# Fitting a two-helix minibinder to ZapA

The surface covered on ZapA, a bacterial cell division protein, was a long, largely hydrophobic stretch of helices, with strands along one side and charged residues around the rim. A 63-residue minibinder lay across it with two helices.

The target sequence: MANEQQHVTVTIMGRNYTLRAEEDAQYVRMIAAYVDDKLQEIAKVSPRMSTTRLAILAAINIADELHKLEQRQKSGGTRESDMTIDRIINKVESSKG

The starting binder: MKKILILIKIAAQILKAMFRRDNNADGDASEEDAKLFKKVMKKMEKIYKRIAKRMKKSSEEDQ

None of these binders was made or assayed, so every structure and outcome here is a prediction. Each step mutated the best design so far and was compared with it.

## Where the two helices meet ZapA

Step 1 tried N23→Q + F37→L, and the predicted affinity came out behind. The binder's N23 had only grazed ZapA's T52, and glutamine found no lasting partner. Leucine still met ZapA's I56, but the binder's F19 and M44 lost some packing, perhaps because the smaller side chain supported its surroundings less well.

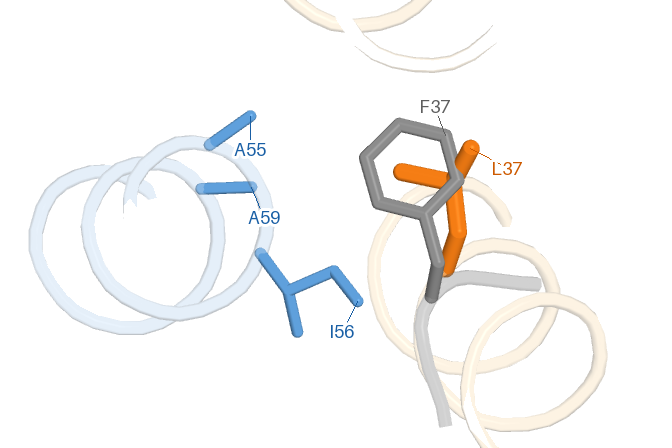
F37→L beside ZapA's A55, I56 and A59, with the old side chain gray, the new one orange and target residues blue, as in all the close-ups. In every panel, a dashed line is a polar contact in that particular model; the text goes by what most predictions agree on, which may be fewer bonds.

Step 2 examined D22→N + M44→F, which enhanced predicted binding. On the second helix, phenylalanine kept methionine's contacts with ZapA's A59, I62 and A63 and also reached L66. Asparagine stayed against ZapA's T51 but gave up a hydrogen bond to it and a salt bridge to R15. The ring's broader hydrophobic coverage is the likelier source of the gain, though it was not tested alone. Both mutations were carried forward.

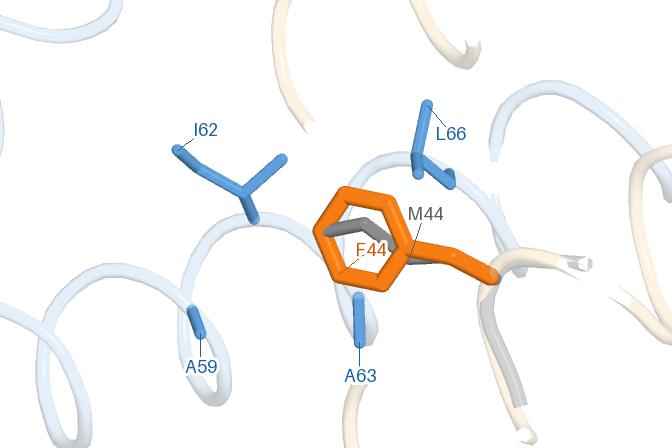
M44→F among ZapA's A59, I62, A63 and L66.

With I6→L + F37→Y + R54→Q in step 3, the binder was predicted to bind far worse. Leucine still lay against ZapA's E23 and Y27, and tyrosine against I56. Glutamine lost arginine's hydrogen bond to ZapA's Q73, but also removed a like charge beside K74. These contacts did not explain so large a drop.

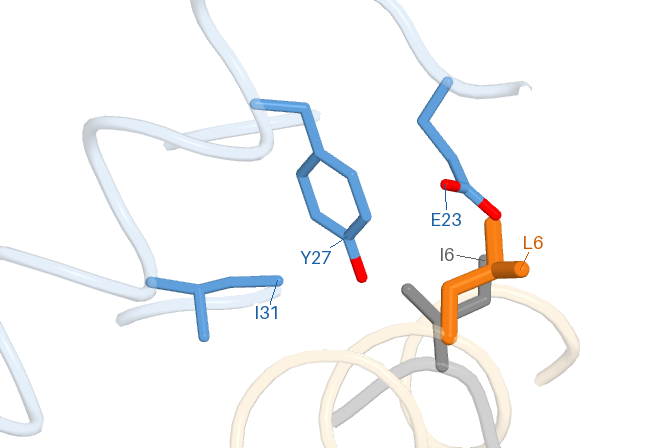
I6→L near ZapA's E23, Y27 and I31.

## The middle of the first helix

In step 4, L15→W + F19→W + L36→F produced much looser modelled binding. The binder's L15 had sat against ZapA's V35 and A59, and tryptophan spread onto A55, A58 and I62 too. Yet W19 lost ZapA's I56, and F36 only brushed it. The larger rings may have crowded the interface, touching more in one place while prying it open in another.

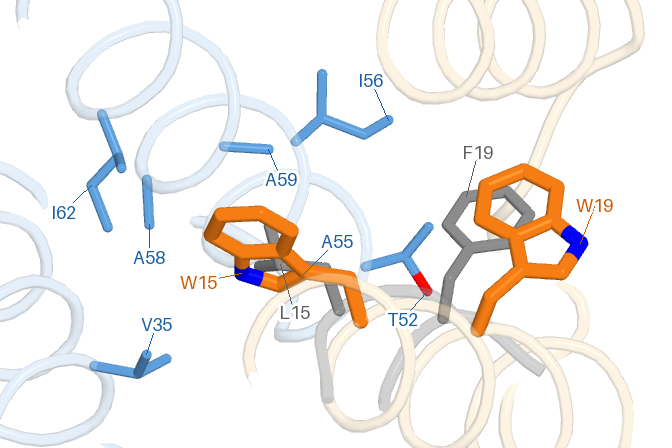
L15→W and F19→W with ZapA's V35, T52, I56, A59 and I62.

The computed affinity of step 5, Q13→R + L15→A + R54→F, fell far behind. The complex could not be modelled reliably, so the new contacts were unknown. The mutations replaced the side chains that had hydrogen-bonded to ZapA's R20 backbone and Q73, and cut back the leucine facing V35 and A59. Any of these could have mattered.

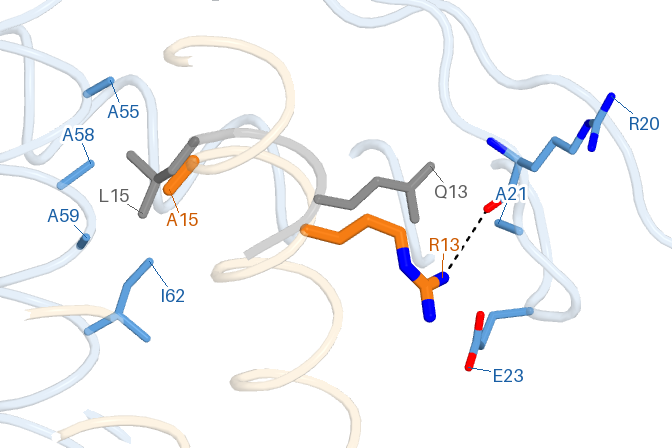
L15→A and Q13→R near ZapA's R20, E23, A55 and A59.

## The helix ends and the strand edge

Step 6 brought K3→R + D33→K + I51→E, and predicted binding was essentially unaffected. Arginine traded lysine's salt bridge with ZapA's D86 for a backbone hydrogen bond to Y27 and contact with I89. The binder's K33 and E51 put like charges beside ZapA's R53 and E70, though K33 also hydrogen-bonded to T52. Either the effects cancelled or these rim charges counted for little. The mutations were not kept.

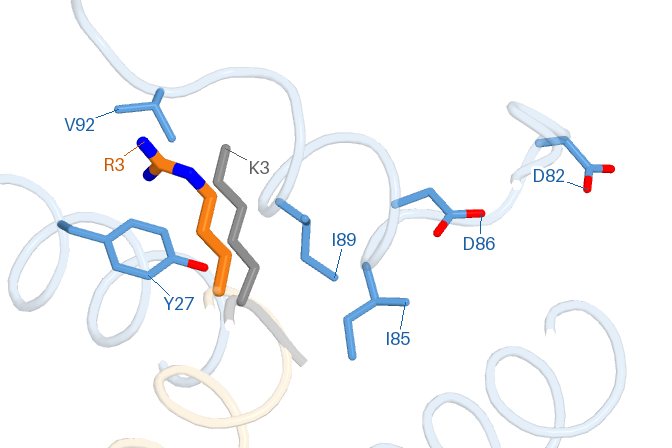
K3→R near ZapA's Y27, D86 and I89.

As for step 7, K9→A + I10→L + F19→M, the binder was expected to bind about as well as before. Alanine dropped the salt bridge to ZapA's E23, leucine matched isoleucine against V28 and I31, and methionine kept T52 while exchanging I56 for A55. Similar hydrophobic side chains seemed acceptable here, and the salt bridge dispensable.

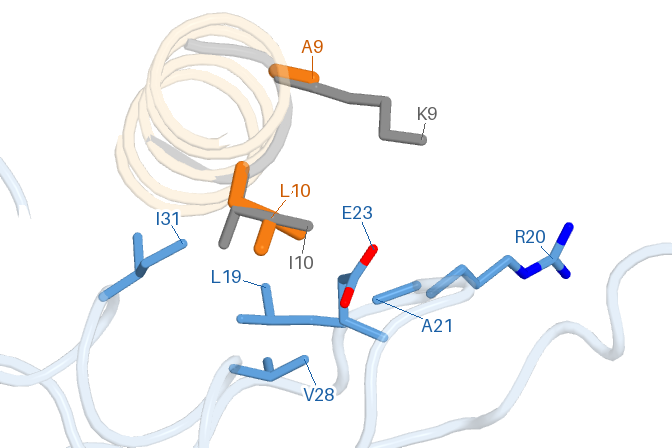
I10→L and K9→A near ZapA's E23, V28 and I31.

K9→S + I14→V + M18→A, in step 8, produced looser predicted binding. Serine lost the same bridge to ZapA's E23, and valine retained isoleucine's partners, ZapA's I12, L19, A32 and V35. The binder's M18 had reached ZapA's Y17, L39, T51 and A55, whereas alanine only skimmed Y17 and A55. Vacating that pocket was the most plausible cost.

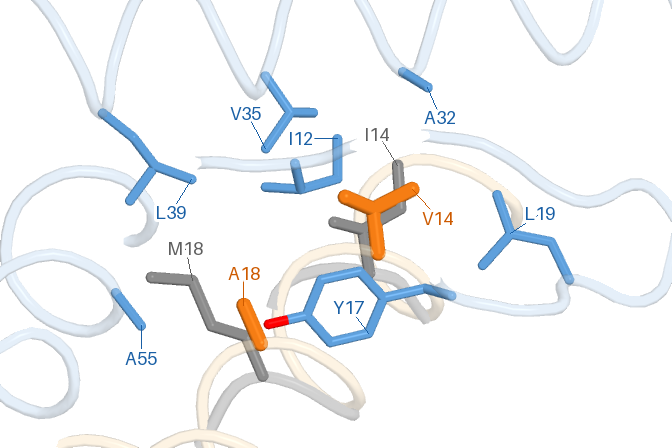
I14→V and M18→A among ZapA's I12, Y17, L19, V35, L39 and A55.

Step 9 tried L7→A + R21→L + M41→I, and modelled affinity came out far behind. The binder's L7 had linked ZapA's I31, Y34, L66 and I85, but alanine reached only I31. Leucine at position 21 kept ZapA's Y17 while losing R15 and a hydrogen bond to the N16 backbone. Position 41 had hardly been involved, so the other two mutations were the stronger suspects.

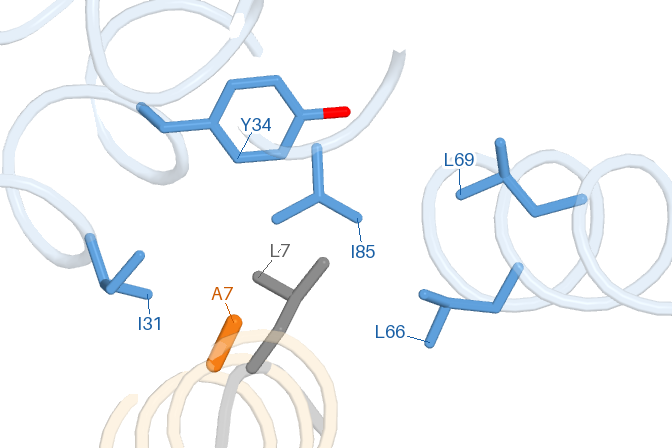
L7→A facing ZapA's I31, Y34, L66 and I85.

Step 10 examined A25→E + S59→E, which left predicted binding about level. Neither original residue had held on to the target. The binder's E25 formed a salt bridge with ZapA's R15, while E59 remained unengaged. Exposed charge pairs compete with water, which may be why the new one brought no clear benefit.

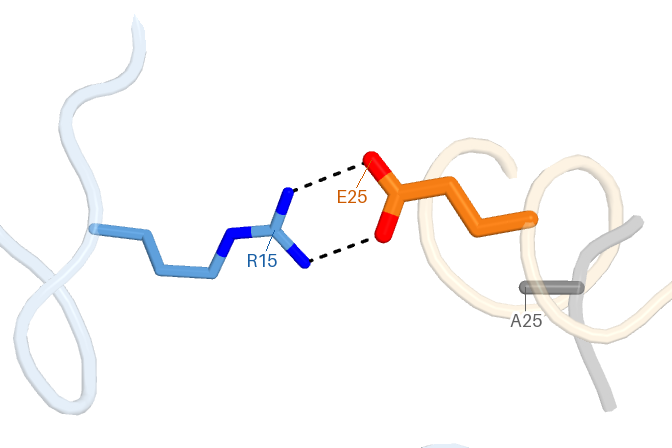
A25→E beside ZapA's R15.

After M1→I + Q13→L in step 11, the binder was predicted to bind much worse. Isoleucine preserved the backbone hydrogen bond to ZapA's D82 but lost T78. Leucine could not replace glutamine's hydrogen bond to the backbone of ZapA's R20, and it largely withdrew from L19. An exposed strand edge offers polar groups, so glutamine may have suited it better.

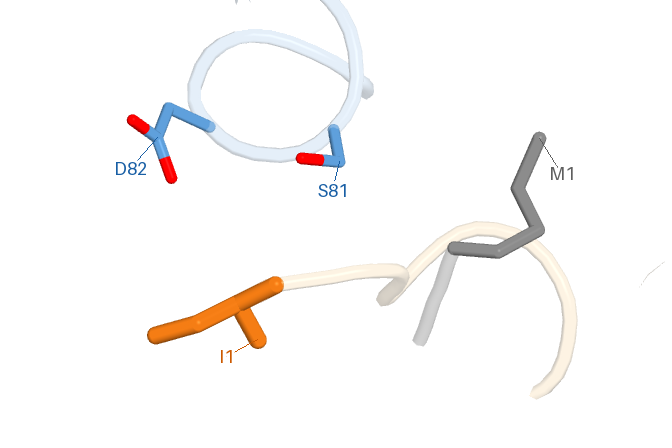
M1→I near ZapA's S81 and D82, with the old binder laid onto the new pose.

## The hydrophobic floor and its borders

In step 12, L15→A + R50→H produced far looser computed binding. Alanine no longer reached ZapA's V35 and scarcely met A59, while histidine lost arginine's salt bridge to E70. Together with steps 4 and 5, this suggested that the binder needed a leucine-sized side chain at position 15, though other mutations had always come along.

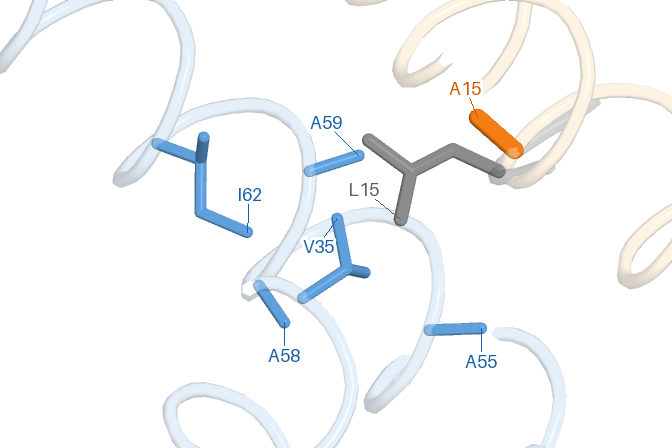
L15→A facing ZapA's V35, A55, A58, A59 and I62.

The predicted affinity of step 13, I4→L + N22→A, came out even. Leucine stayed with ZapA's L69 and shifted from I85 to I89, while the binder's L7 lost Y34 and L66. Alanine rested against ZapA's T51 just as asparagine had, suggesting that the amide was not needed.

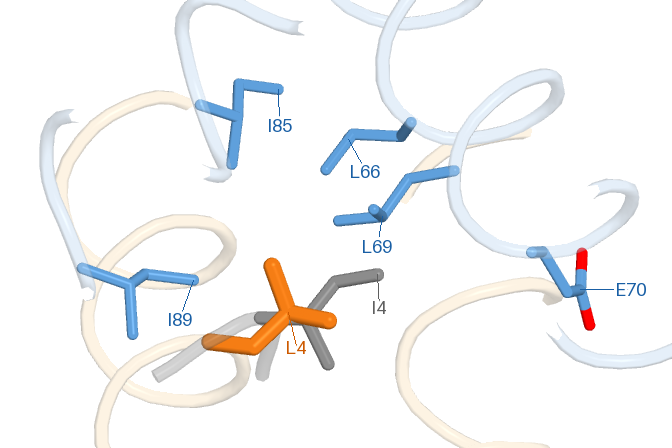
I4→L near ZapA's L66, L69, I85 and I89.

Step 14 paired I10→L + A25→E, with no real effect on modelled binding. Leucine again covered ZapA's V28 and I31, and glutamate again paired with R15. Both repeated their earlier behavior, and neither was kept from this step.

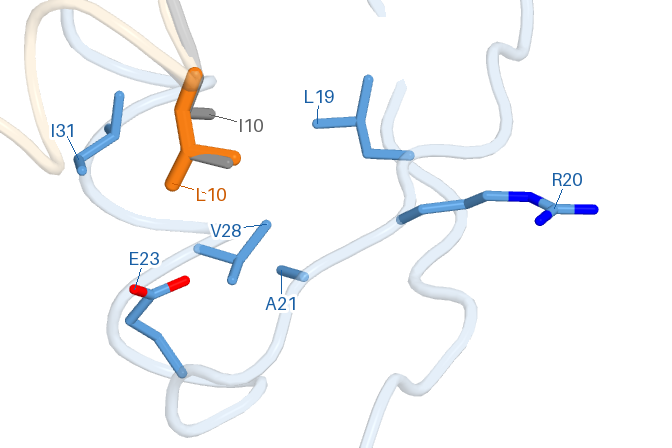
I10→L beside ZapA's V28 and I31.

With L15→R + M41→R + I47→Y in step 15, the binder was expected to bind far worse. No trustworthy arrangement of the complex emerged. The binder's L15 had faced ZapA's V35 and A59, M41 had skimmed A59, and I47 had met L66 and E70. Burying charge against such a nonpolar floor would be costly, but that remained an inference.

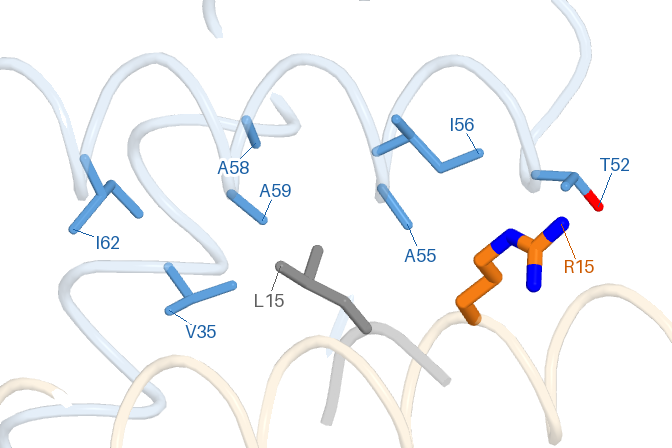
L15→R near ZapA's V35, A55, A59 and I62.

## The charged rims and the packing between them

K16→R + N22→A + A25→E, in step 16, produced tighter predicted binding. Alanine now nestled against ZapA's T52 as well as T51, and glutamate paired with R15. Neither lysine nor arginine at position 16 engaged the target consistently. Since N22→A and A25→E had each appeared in level steps, the gain may have depended on the combination. All three were carried forward.

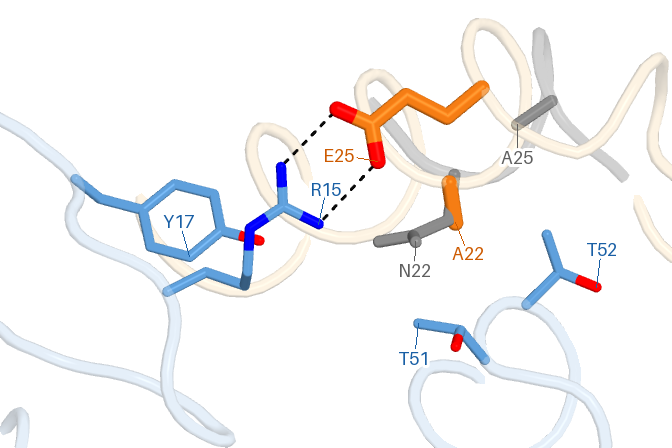
N22→A and A25→E with ZapA's R15, Y17, T51 and T52.

Step 17 tried K9→R + R54→Q, and computed affinity came out about even. Arginine maintained the salt bridge to ZapA's E23. Glutamine gave up the links to ZapA's E70 and Q73 and only grazed K74, apparently at little cost. That pointed toward I6→L or F37→Y as the trouble in step 3, although the background had changed.

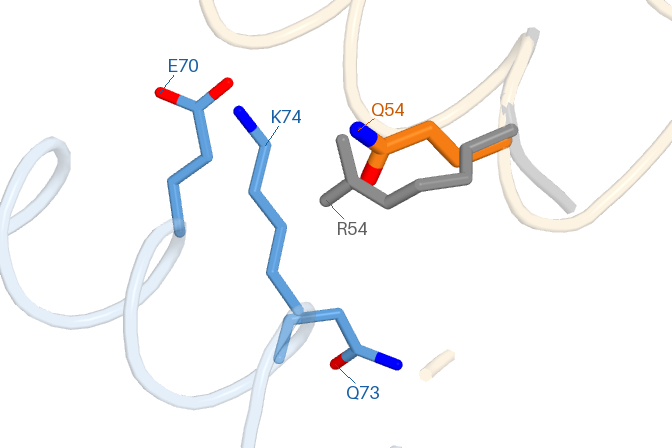
R54→Q near ZapA's E70, Q73 and K74.

Step 18 examined I4→L + A11→T + R54→M, which diminished predicted binding. Leucine again shifted from ZapA's I85 to I89, and methionine kept only Q73. Threonine pressed against ZapA's V35 and I62, where alanine had made only light contact with I31 and V35, and the binder's L15 lost V35. Changes at positions 4 and 54 had been tolerated before, so a larger, polar residue at 11 was the likelier cause.

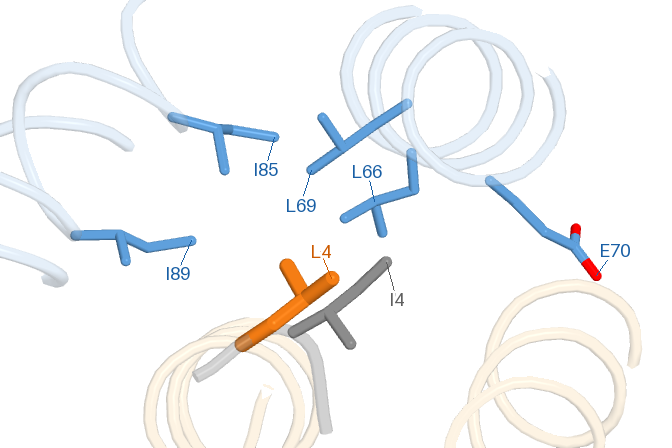
I4→L among ZapA's L66, L69, I85 and I89.

As for step 19, L15→G + E25→L + D26→N, the binder was predicted to bind much worse. Glycine abandoned ZapA's V35 and A59, leucine lost the bridge to R15, and asparagine lost a faint contact with T51. Glycine probably left a cavity, and it also tends to destabilize helices.

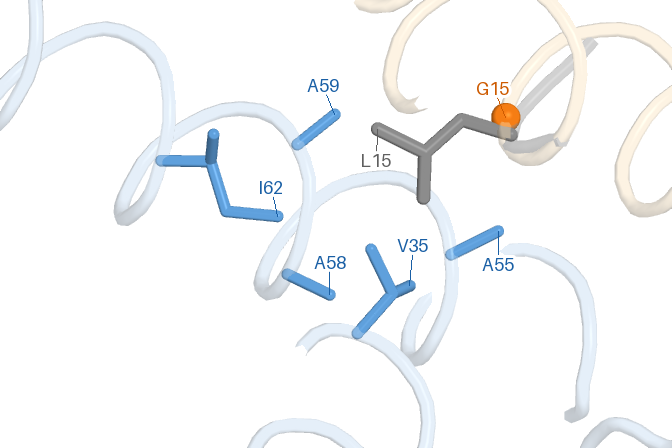
L15→G facing ZapA's V35, A55, A58, A59 and I62.

## The whole interface

The best design overall came from step 16. It carried K16→R + D22→A + A25→E + M44→F relative to the start, and was predicted to bind better, with a confidently modelled interface.

The final binder: MKKILILIKIAAQILRAMFRRANNEDGDASEEDAKLFKKVMKKFEKIYKRIAKRMKKSSEEDQ

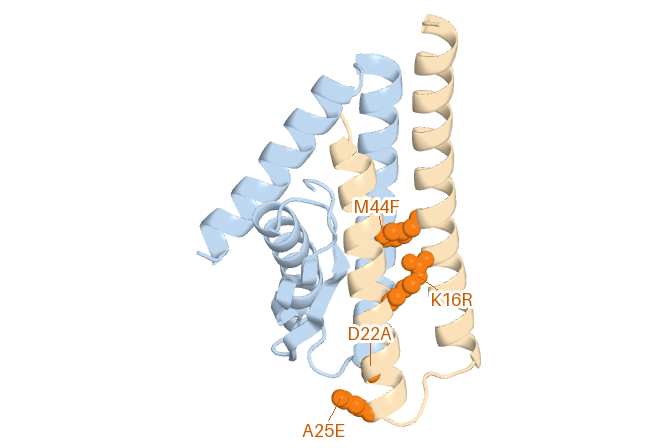
The final complex, with ZapA pale blue, the binder pale orange and the side chains that differ from the start as orange spheres.

The predictions favored a continuous hydrophobic face on the binder's first helix: L7 between ZapA's I31, Y34, L66 and I85, L15 against V35 and A59, and I14 and M18 filling the space beside the strands. On the second helix they favored phenylalanine at 44, spanning ZapA's A59 to L66, and keeping F37 against I56. Because mutations always came in groups, these preferences are inferences.

Along the edge, they favored the binder's Q13 and R21 for hydrogen bonds to ZapA's strand backbone, a small residue at 22 against T51 and T52, and glutamate at 25 facing R15. Binder positions 3, 9 and 54 could give up salt bridges with little predicted change, and position 10 accepted leucine or isoleucine.

The things to avoid were trimming L7 or M18 to alanine, enlarging A11, replacing Q13 and, above all, disturbing L15. Every variant with a smaller, bulkier or charged residue there was predicted to bind far worse.